# Single changes to an antibody Fv against a bacterial nuclease

The target is a bacterial nuclease: MREKQIEQKLVKEIKKLNGLCLKLTCPGFAGMPDRLILLPTGRIGFVEVKRKGEKPRPIQITRHKLLKSLGFKVYVLDDEKQIKEVIRNILGGDA

The starting Fv, with heavy (H:) and light (L:) chains each numbered sequentially: VH: QVQLQESGPGLVKPSETLSLTCTVSGFSVSEANWHWVRQAPGKGLEWLGVINISLNTNYNTPFTSRLTISVDTSKNQFSLKLSSVTAADTAVYYCARDDSYSLDHWGQGTLVTVSS VL: EIVLTQSPDFQSVTPKEKVTITCRASQSVYFILHWYQQKPDQSPKLLIKHASTLVSGIPSRFSGSGSGTDFTLTINSLEAEDAATYYCQQNLRYPVTFGQGTKLEIK

Here is the predicted structure of the unmutated complex.
Amino acid sequence: MREKQIEQKLVKEIKKLNGLCLKLTCPGFAGMPDRLILLPTGRIGFVEVKRKGEKPRPIQITRHKLLKSLGFKVYVLDDEKQIKEVIRNILGGDA
Amino acid sequence: QVQLQESGPGLVKPSETLSLTCTVSGFSVSEANWHWVRQAPGKGLEWLGVINISLNTNYNTPFTSRLTISVDTSKNQFSLKLSSVTAADTAVYYCARDDSYSLDHWGQGTLVTVSS
Amino acid sequence: EIVLTQSPDFQSVTPKEKVTITCRASQSVYFILHWYQQKPDQSPKLLIKHASTLVSGIPSRFSGSGSGTDFTLTINSLEAEDAATYYCQQNLRYPVTFGQGTKLEIK
């Protein structure tokens, strides 16, 4: 599965929930996740989209740890089958 | 259009295994999460379990030792097996599709009676 | 386990009146709360998903509101065909749970 196809499905699933799946760009702060997810009732999460089996680069790992240390949910998504459970986790539900 | 239909024996003897199949048409069984829900005569809805796209299952606590949900992609079906049944398992059994965390399509339901 | 408690259990209503049914969750389900209608001898039918989103094909007299733990289903002008049992359901946390149901009858 190509990264773009997984990302498009993520955007579609978030839209079904009346949410926003925004492309995140942070000039001068490399390695931030690809997508910021905003869902009703103030639920927020970050998602790094990768090709199947591809791992985050070292700078991305550093940013993911930083975001988690601030209390935010961060997920790496490399398979479209993970999308619904990643969203459930962002919503505060069971995985 | 998506349609679900339950099938299986309407009568099952106590201590035996209740086995039902949900046939899905108009949608691939491999593209959604699928639920089983039952309703005893005159009672409310009781959730039994779900099988997700990754084929992982979650079962309601009273059924964890007796319930198996599985998928057959070649037939576009998913199935329920409930072992060691008693009269308390007499109910209408529904299959349902999960779409964005709601159950948007249901089968017509099938009555299963547990009796000698 | 998240318990959903509906109120009332039963209501007899005159056509054209406004009907309000409530669902209280024992812990927050955020917006992952849905409403179903079940007529006698029929399967449940999804009316409202995600607390307040009306499902395509459902009459606009139905609406849903609320978030967190307190939710309301409203029928603004009751029709005779709305005689049914109504269930709320959460699908945020396993096990998935339903409310006990609210039966509406027409006077």
């Amino acid at each position: 599965m190509r990264e773009k196809q997984i990302e498009q499905k993520l955007v579609k699933e978030i839209k079904k929930l009346n949410g926003l799946c925004l492309k995140l760009t942070c000039p001068g702060f490399a390695g931030m996740p690809d997508r910021l997810i905003l869902l009703p009732t103030g639920r927020i999460g970050f998602v790094e989209v990768k090709r199947k089996g591809e791992k985050p680069r070292p700078i991305q790992i550093t940013r993911h740890k930083l975001l988690k240390s601030l209390g935010f949910k961060v997920y790496v998504l490399d398979d479209e089958k993970q999308i619904k459970e990643v969203i459930r986790n962002i919503l505060g539900g069971d995985a | 259009q998506v349609q679900l239909q339950e099938s299986g024996p309407g009568l099952v003897k106590p201590s035996e295994t209740l086995s039902l199949t949900c046939t899905v048409s108009g949608f691939s069984v491999s593209e959604a999460n699928w639920h089983w829900v039952r309703q005893a005569p005159g009672k409310g809805l009781e959730w039994l379990g779900v099988i997700n796209i990754s084929l992982n299952t979650n079962y309601n606590t009273p059924f964890t030792s007796r319930l198996t949900i599985s998928v057959d992609t070649s037939k576009n079906q998913f199935s329920l097996k409930l072992s060691s049944v008693t009269a308390a398992d007499t109910a209408v059994y529904y299959c349902a599709r999960d779409d964005s965390y709601s159950l948007d399509h249901w089968g017509q339901g099938t009555l299963v009676t547990v009796s000698s | 386990e998240i318990v959903l408690t509906q109120s009332p259990d039963f209501q007899s209503v005159t056509p054209k009146e406004k009907v309000t049914i409530t669902c209280r969750a024992s812990q927050s389900v955020y917006f992952i709360l849905h409403w179903y209608q079940q007529k006698p001898d029929q399967s449940p039918k999804l009316l409202i998903k995600h607390a307040s989103t009306l499902v395509s094909g459902i009459p606009s007299r139905f609406s849903g509101s609320g978030s967190g733990t307190d939710f309301t289903l409203t029928i603004n002008s009751l029709e005779a065909e709305d005689a049914a049992t109504y269930y709320c359901q959460q699908n945020l946390r396993y096990p998935v749970t339903f409310g006990q149901g609210t039966k509406l009858e027409i006077k």

All structures and binding outcomes here are computed predictions, not laboratory measurements.

## L:I32R

What happens when arginine replaces isoleucine at L:32, in CDR-L1?

Predicted binding is weaker, so the starting design remains the baseline. Like isoleucine, arginine rests against target L91, and it adds hydrogen bonds to the backbone of target G92 and A95. Other contacts shift: H:D99 gains a salt bridge to target K84, while H:I53 leaves target K81 and L:Y30 leaves target T41. Fitting in a long, charged side chain may cost more than the new bonds return.

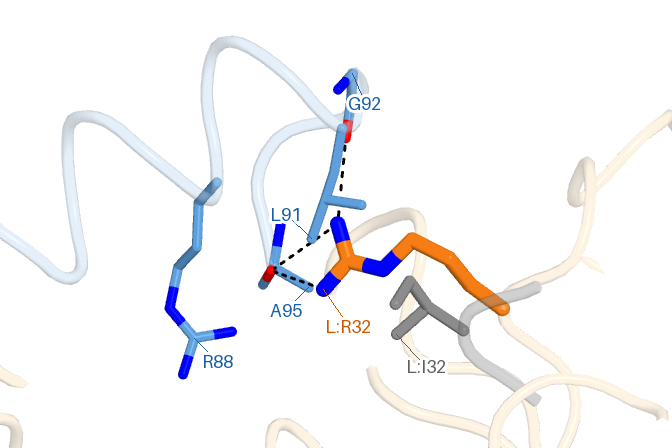
L:I32R, with the old side chain in gray, the new one in orange, and target R88, L91, G92 and A95 in blue. Throughout, dashed lines are the polar contacts of just the one model drawn; a bond that most other predictions lack is treated as absent in the text.

## L:I32F

How does phenylalanine fare at the same position?

It comes out far behind in the prediction, and L:I32 stays. Isoleucine sits against target L91, but with phenylalanine the Fv cannot be placed reliably on the target. Both replacements are larger than isoleucine, which suggests that room here is limited.

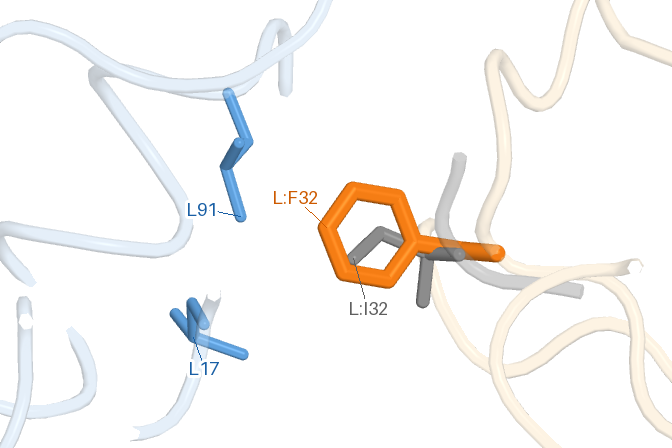
L:I32F with target L17 and L91.

## L:F31L

What does leucine do in place of the neighboring phenylalanine?

Predicted binding is much weaker, and the baseline keeps L:F31. The ring spans target L17, P40, T41 and L91, a largely nonpolar patch. The leucine design yields no dependable model of the complex, so its contacts are unknown. Leucine is also hydrophobic, but is probably too small to cover the same surface.

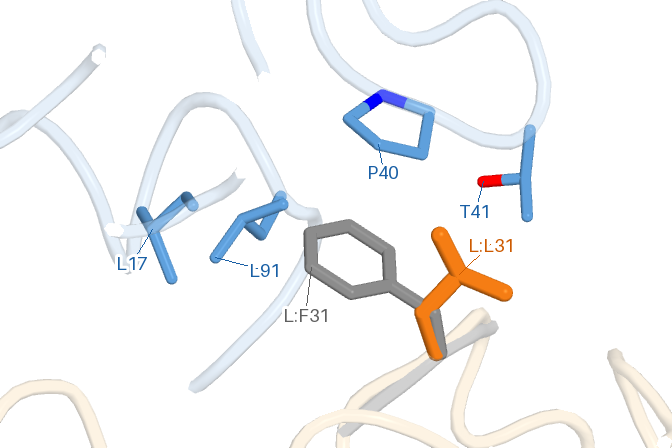
L:F31L laid onto the earlier design's pose, with target L17, P40, T41 and L91.

## H:Y101F

What follows from removing the hydroxyl of H:Y101, in CDR-H3?

Predicted binding is stronger, and this design becomes the baseline. Tyrosine lies against target L17, I87 and R88 and hydrogen-bonds to the backbone of target K84 and R88. Phenylalanine keeps the packing without those bonds. A buried hydroxyl must give up its water, and in this rather greasy site its hydrogen bonds may not repay that cost.

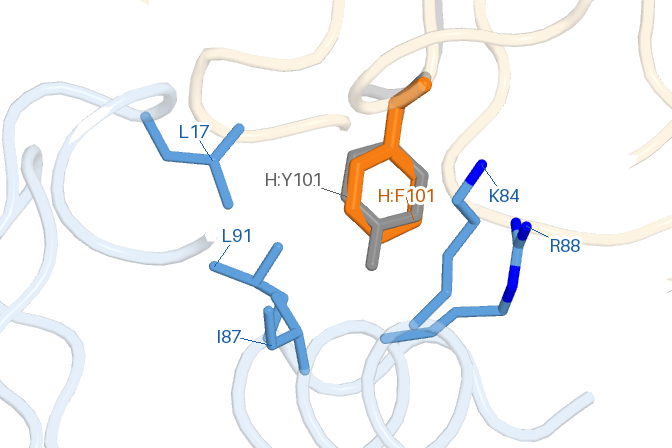
H:Y101F with target L17, K84, I87, R88 and L91.

## L:Y30E

With H:F101 in place, how does glutamate compare with tyrosine at L:30?

Glutamate comes out ahead in the prediction and is carried forward. It touches target T41, R43 and L91, as tyrosine does, and adds a hydrogen bond to T41 and a salt bridge with R43. The likely advantage is that its carboxylate complements these polar partners while its carbon chain still supplies packing.

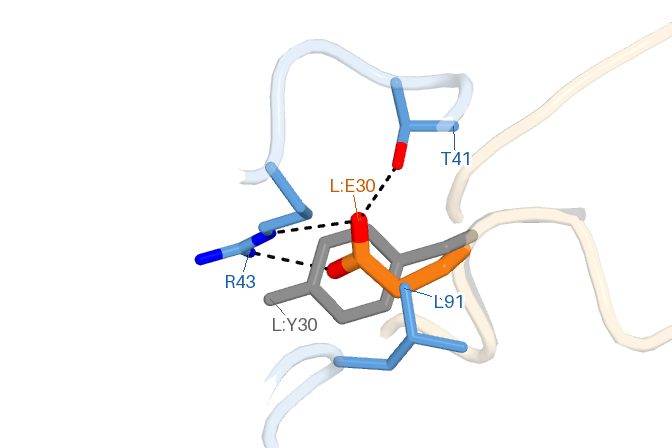
L:Y30E with target T41, R43 and L91.

## L:L92I

Does it matter whether L:92, in CDR-L3, is leucine or its isomer isoleucine?

Predicted binding is weaker with isoleucine, so leucine stays. The backbone hydrogen bond to target R88 and the contact with target L91 survive, but the contact with target G93 goes, and L:E30 stops packing against target R43. Isoleucine branches closer to the backbone, a shape that may follow this surface less well.

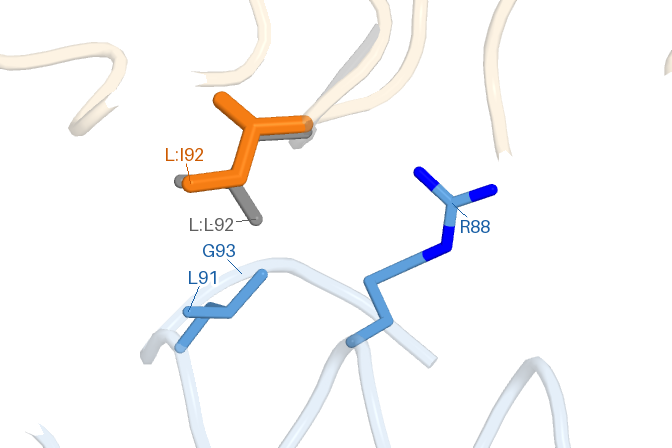
L:L92I with target R88, L91 and G93.

## H:D99S

What is the effect of exchanging aspartate for serine at H:99, in CDR-H3?

The design falls behind in the prediction and is set aside. Aspartate forms a salt bridge with target K16, whereas the short, neutral serine finds no consistent partner on the target. The missing charge pair is the simplest explanation.

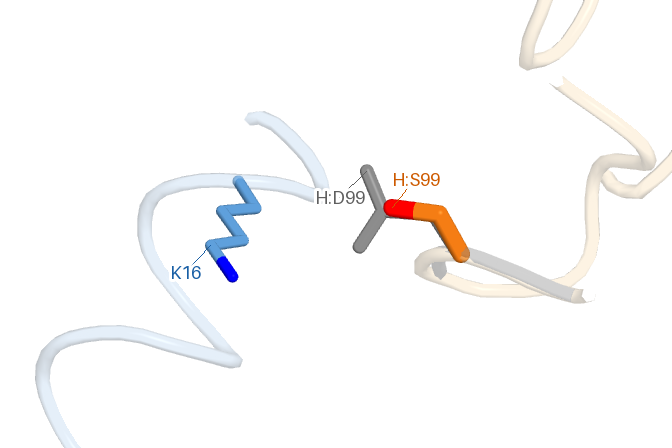
H:D99S with target K16.

## H:D98Q

What if the adjacent aspartate becomes glutamine?

Predicted binding is far weaker, and H:D98 is retained. In the baseline, it forms a salt bridge with target K84. With glutamine, which is longer and uncharged, the prediction settles on no trustworthy arrangement of the complex. Losing the charge pair is a plausible cause, although the aspartate could also help shape CDR-H3.

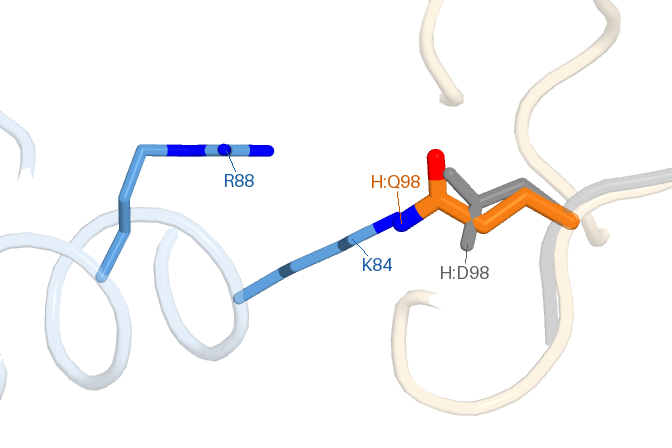
H:D98Q laid onto the earlier design's pose, with target K84 and R88.

## H:S54R

How does the design respond to arginine at H:54, in CDR-H2?

Predicted binding is about the same, and the baseline keeps serine. Serine only grazes target K81, while arginine lies against it and forms a salt bridge with target E85. The added contacts bring no evident gain, perhaps because holding a flexible side chain still offsets what they offer.

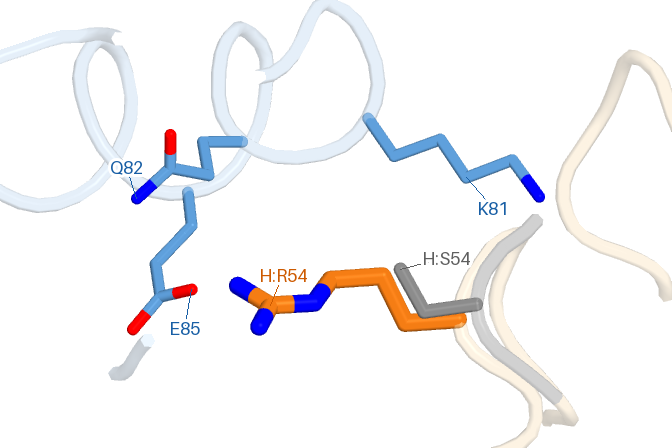
H:S54R with target K81, Q82 and E85.

## H:N33D

What comes of turning asparagine into aspartate at H:33, in CDR-H1?

The design comes out ahead in the prediction, and the change joins H:Y101F/L:Y30E in the baseline. Asparagine makes only glancing contact with target K84. Aspartate, almost the same size, forms a salt bridge with it, giving that lysine a second acidic partner beside H:D98. The new charge also sits near target E85, but the attraction appears to outweigh that repulsion.

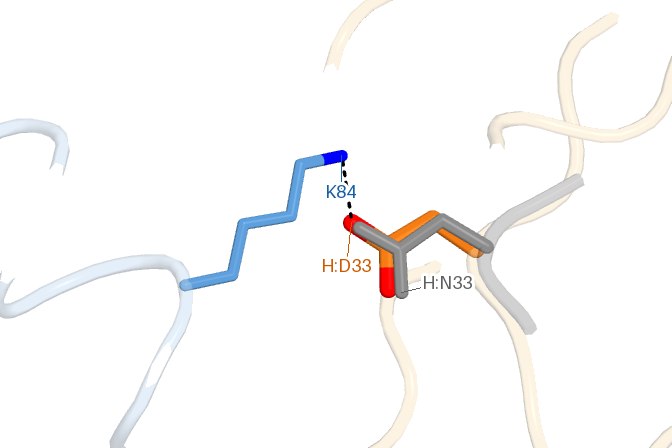
H:N33D with target K84.

## L:L92Q

On this baseline, how does glutamine compare with leucine at L:92?

Glutamine gives weaker predicted binding and is not kept. The backbone hydrogen bond to target R88 remains, but a hydrogen bond to the backbone of target L91 replaces the packing against target L91 and G93. L:N91 also gains a hydrogen bond to target R88. As with isoleucine, the G93 contact disappears, suggesting that leucine's fit is worth more than extra polar bonds.

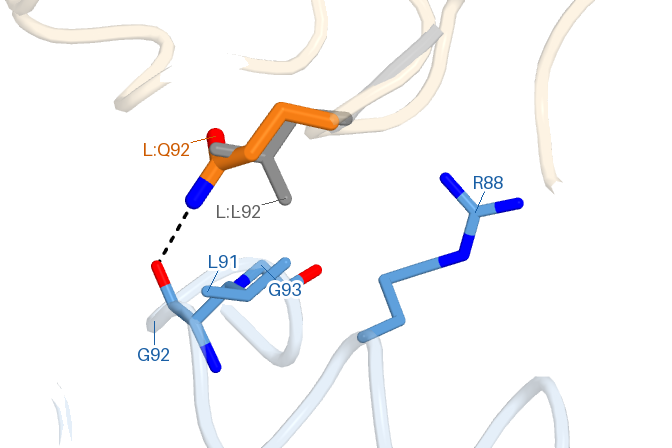
L:L92Q with target R88, L91, G92 and G93.

## H:F101Q

What happens when glutamine takes the place of the ring at H:101?

The design lands far behind in the prediction, so phenylalanine stays. In the current baseline, the ring nestles among target L17, K84, I87 and R88, and glutamine keeps only R88. CDR-L3 gains hydrogen bonds to target R88 and D94, but L:Y94 loses its own to R88, and L:E30 parts from target L91. A flexible polar side chain probably leaves this hydrophobic site poorly filled.

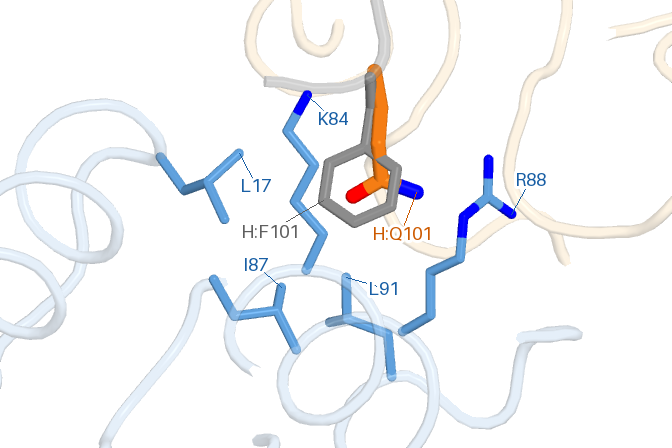
H:F101Q with target L17, K84, I87, R88 and L91.

## H:S100E

How does glutamate fare at H:100, in CDR-H3?

Predicted binding weakens, and the baseline stands. Serine hydrogen-bonds to target E13. Glutamate leans on target K16 and L17 but brings its negative charge close to E13, and H:D99 loses its salt bridge with K16. Repulsion and the disrupted charge pair may both contribute.

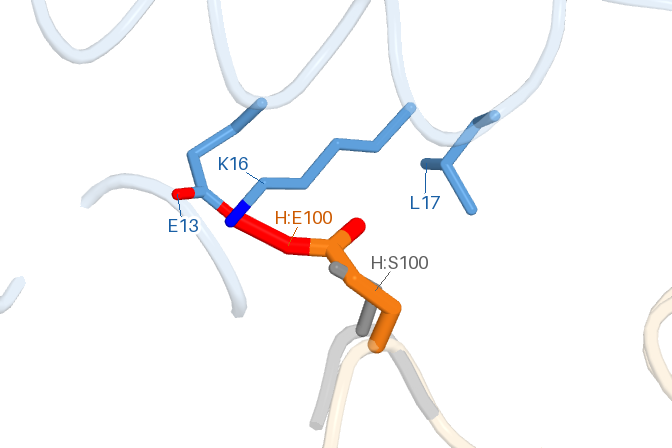
H:S100E with target E13, K16 and L17.

## H:S100A

And what does alanine do there?

It comes out roughly level in the prediction, and serine is retained. Alanine trades the hydrogen bond to target E13 for contact with target K16. That bond therefore seems dispensable, which points to glutamate's charge or bulk as the trouble in the previous design.

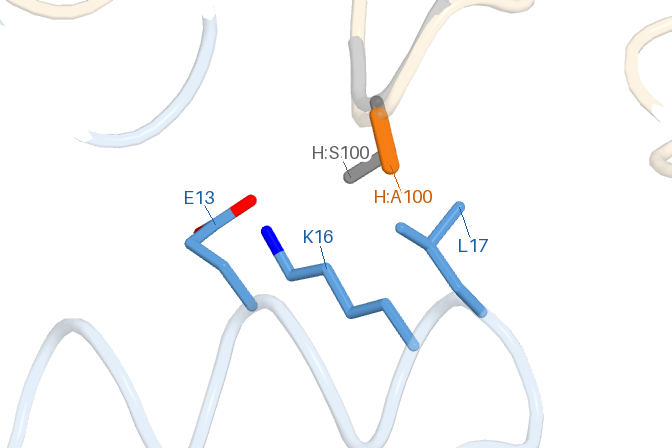
H:S100A with target E13, K16 and L17.

## H:F101W

How does tryptophan compare with phenylalanine at H:101?

Predicted binding is much weaker, and H:F101 stays. Tryptophan touches the same target residues, L17, K84, I87 and R88, so its own contacts do not explain the drop. Elsewhere, H:S100 loses its hydrogen bond to target E13, and L:E30 no longer packs against target R43 and L91. The larger ring may push the surrounding interface out of position.

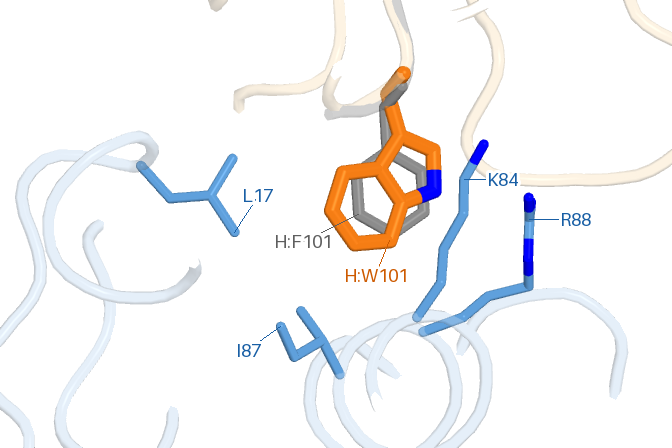
H:F101W with target L17, K84, I87 and R88.

## L:R93N

What results from replacing arginine with asparagine at L:93, in CDR-L3?

Predicted binding is essentially unchanged, and the baseline keeps arginine. Arginine hydrogen-bonds to the backbone of target G92 and touches target G93. Asparagine bonds to the backbone of target D94 instead, and L:Y94 gains a backbone-to-backbone bond with that same residue. One set of contacts seems to substitute for the other.

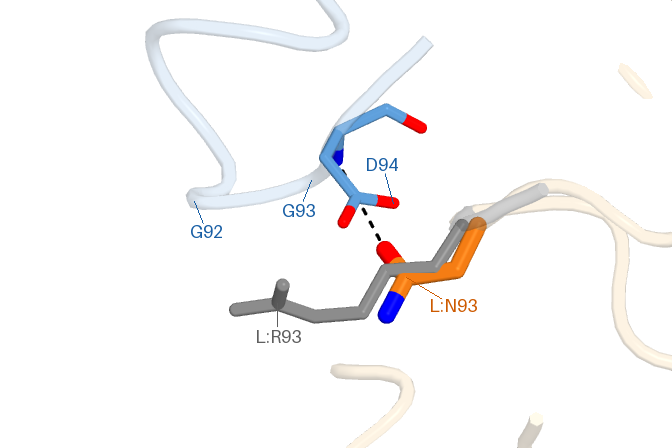
L:R93N with target G92, G93 and D94.

## H:N33D/H:Y101F/L:Y30E

The best design overall carries H:N33D/H:Y101F/L:Y30E, and its predicted binding is far stronger than that of the start.

Its sequence is: VH: QVQLQESGPGLVKPSETLSLTCTVSGFSVSEADWHWVRQAPGKGLEWLGVINISLNTNYNTPFTSRLTISVDTSKNQFSLKLSSVTAADTAVYYCARDDSFSLDHWGQGTLVTVSS VL: EIVLTQSPDFQSVTPKEKVTITCRASQSVEFILHWYQQKPDQSPKLLIKHASTLVSGIPSRFSGSGSGTDFTLTINSLEAEDAATYYCQQNLRYPVTFGQGTKLEIK

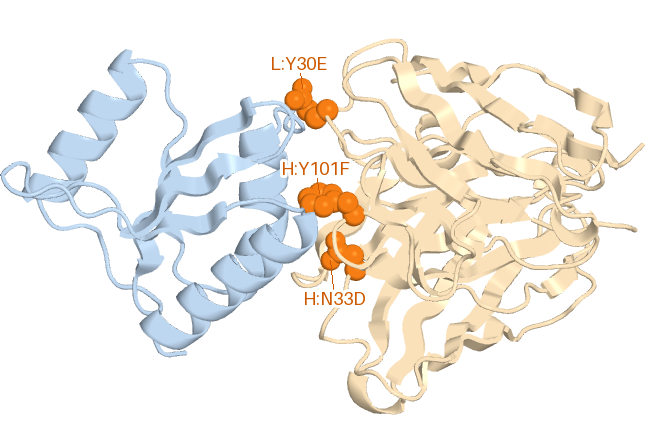
The whole final complex, with the target in pale blue, the binder in pale orange and the side chains of H:N33D/H:Y101F/L:Y30E as orange spheres.

## What this target wants from a binder

The predictions favor closely fitted hydrophobic side chains over the surface around target L17, I87 and L91. Phenylalanine at H:101 does better than tyrosine and far better than glutamine or tryptophan. L:F31, L:I32 and L:L92 also beat every replacement tried, including hydrophobic ones, so size and shape appear to matter alongside greasiness.

Around this core, the predictions favor acidic side chains facing the target's basic ones: H:D33 and H:D98 at target K84, H:D99 at target K16, and L:E30 at target R43. A small neutral residue, serine or alanine, suits H:100. Positions H:54 and L:93 each tolerate the one alternative tried.

The predictions argue against extra bulk at L:32 or H:101, shrinking L:F31, putting polar side chains in the hydrophobic positions, neutralizing H:D98 or H:D99, and placing glutamate at H:100 beside target E13. A new hydrogen bond or salt bridge does not by itself strengthen predicted binding, so weigh each against the contacts it displaces.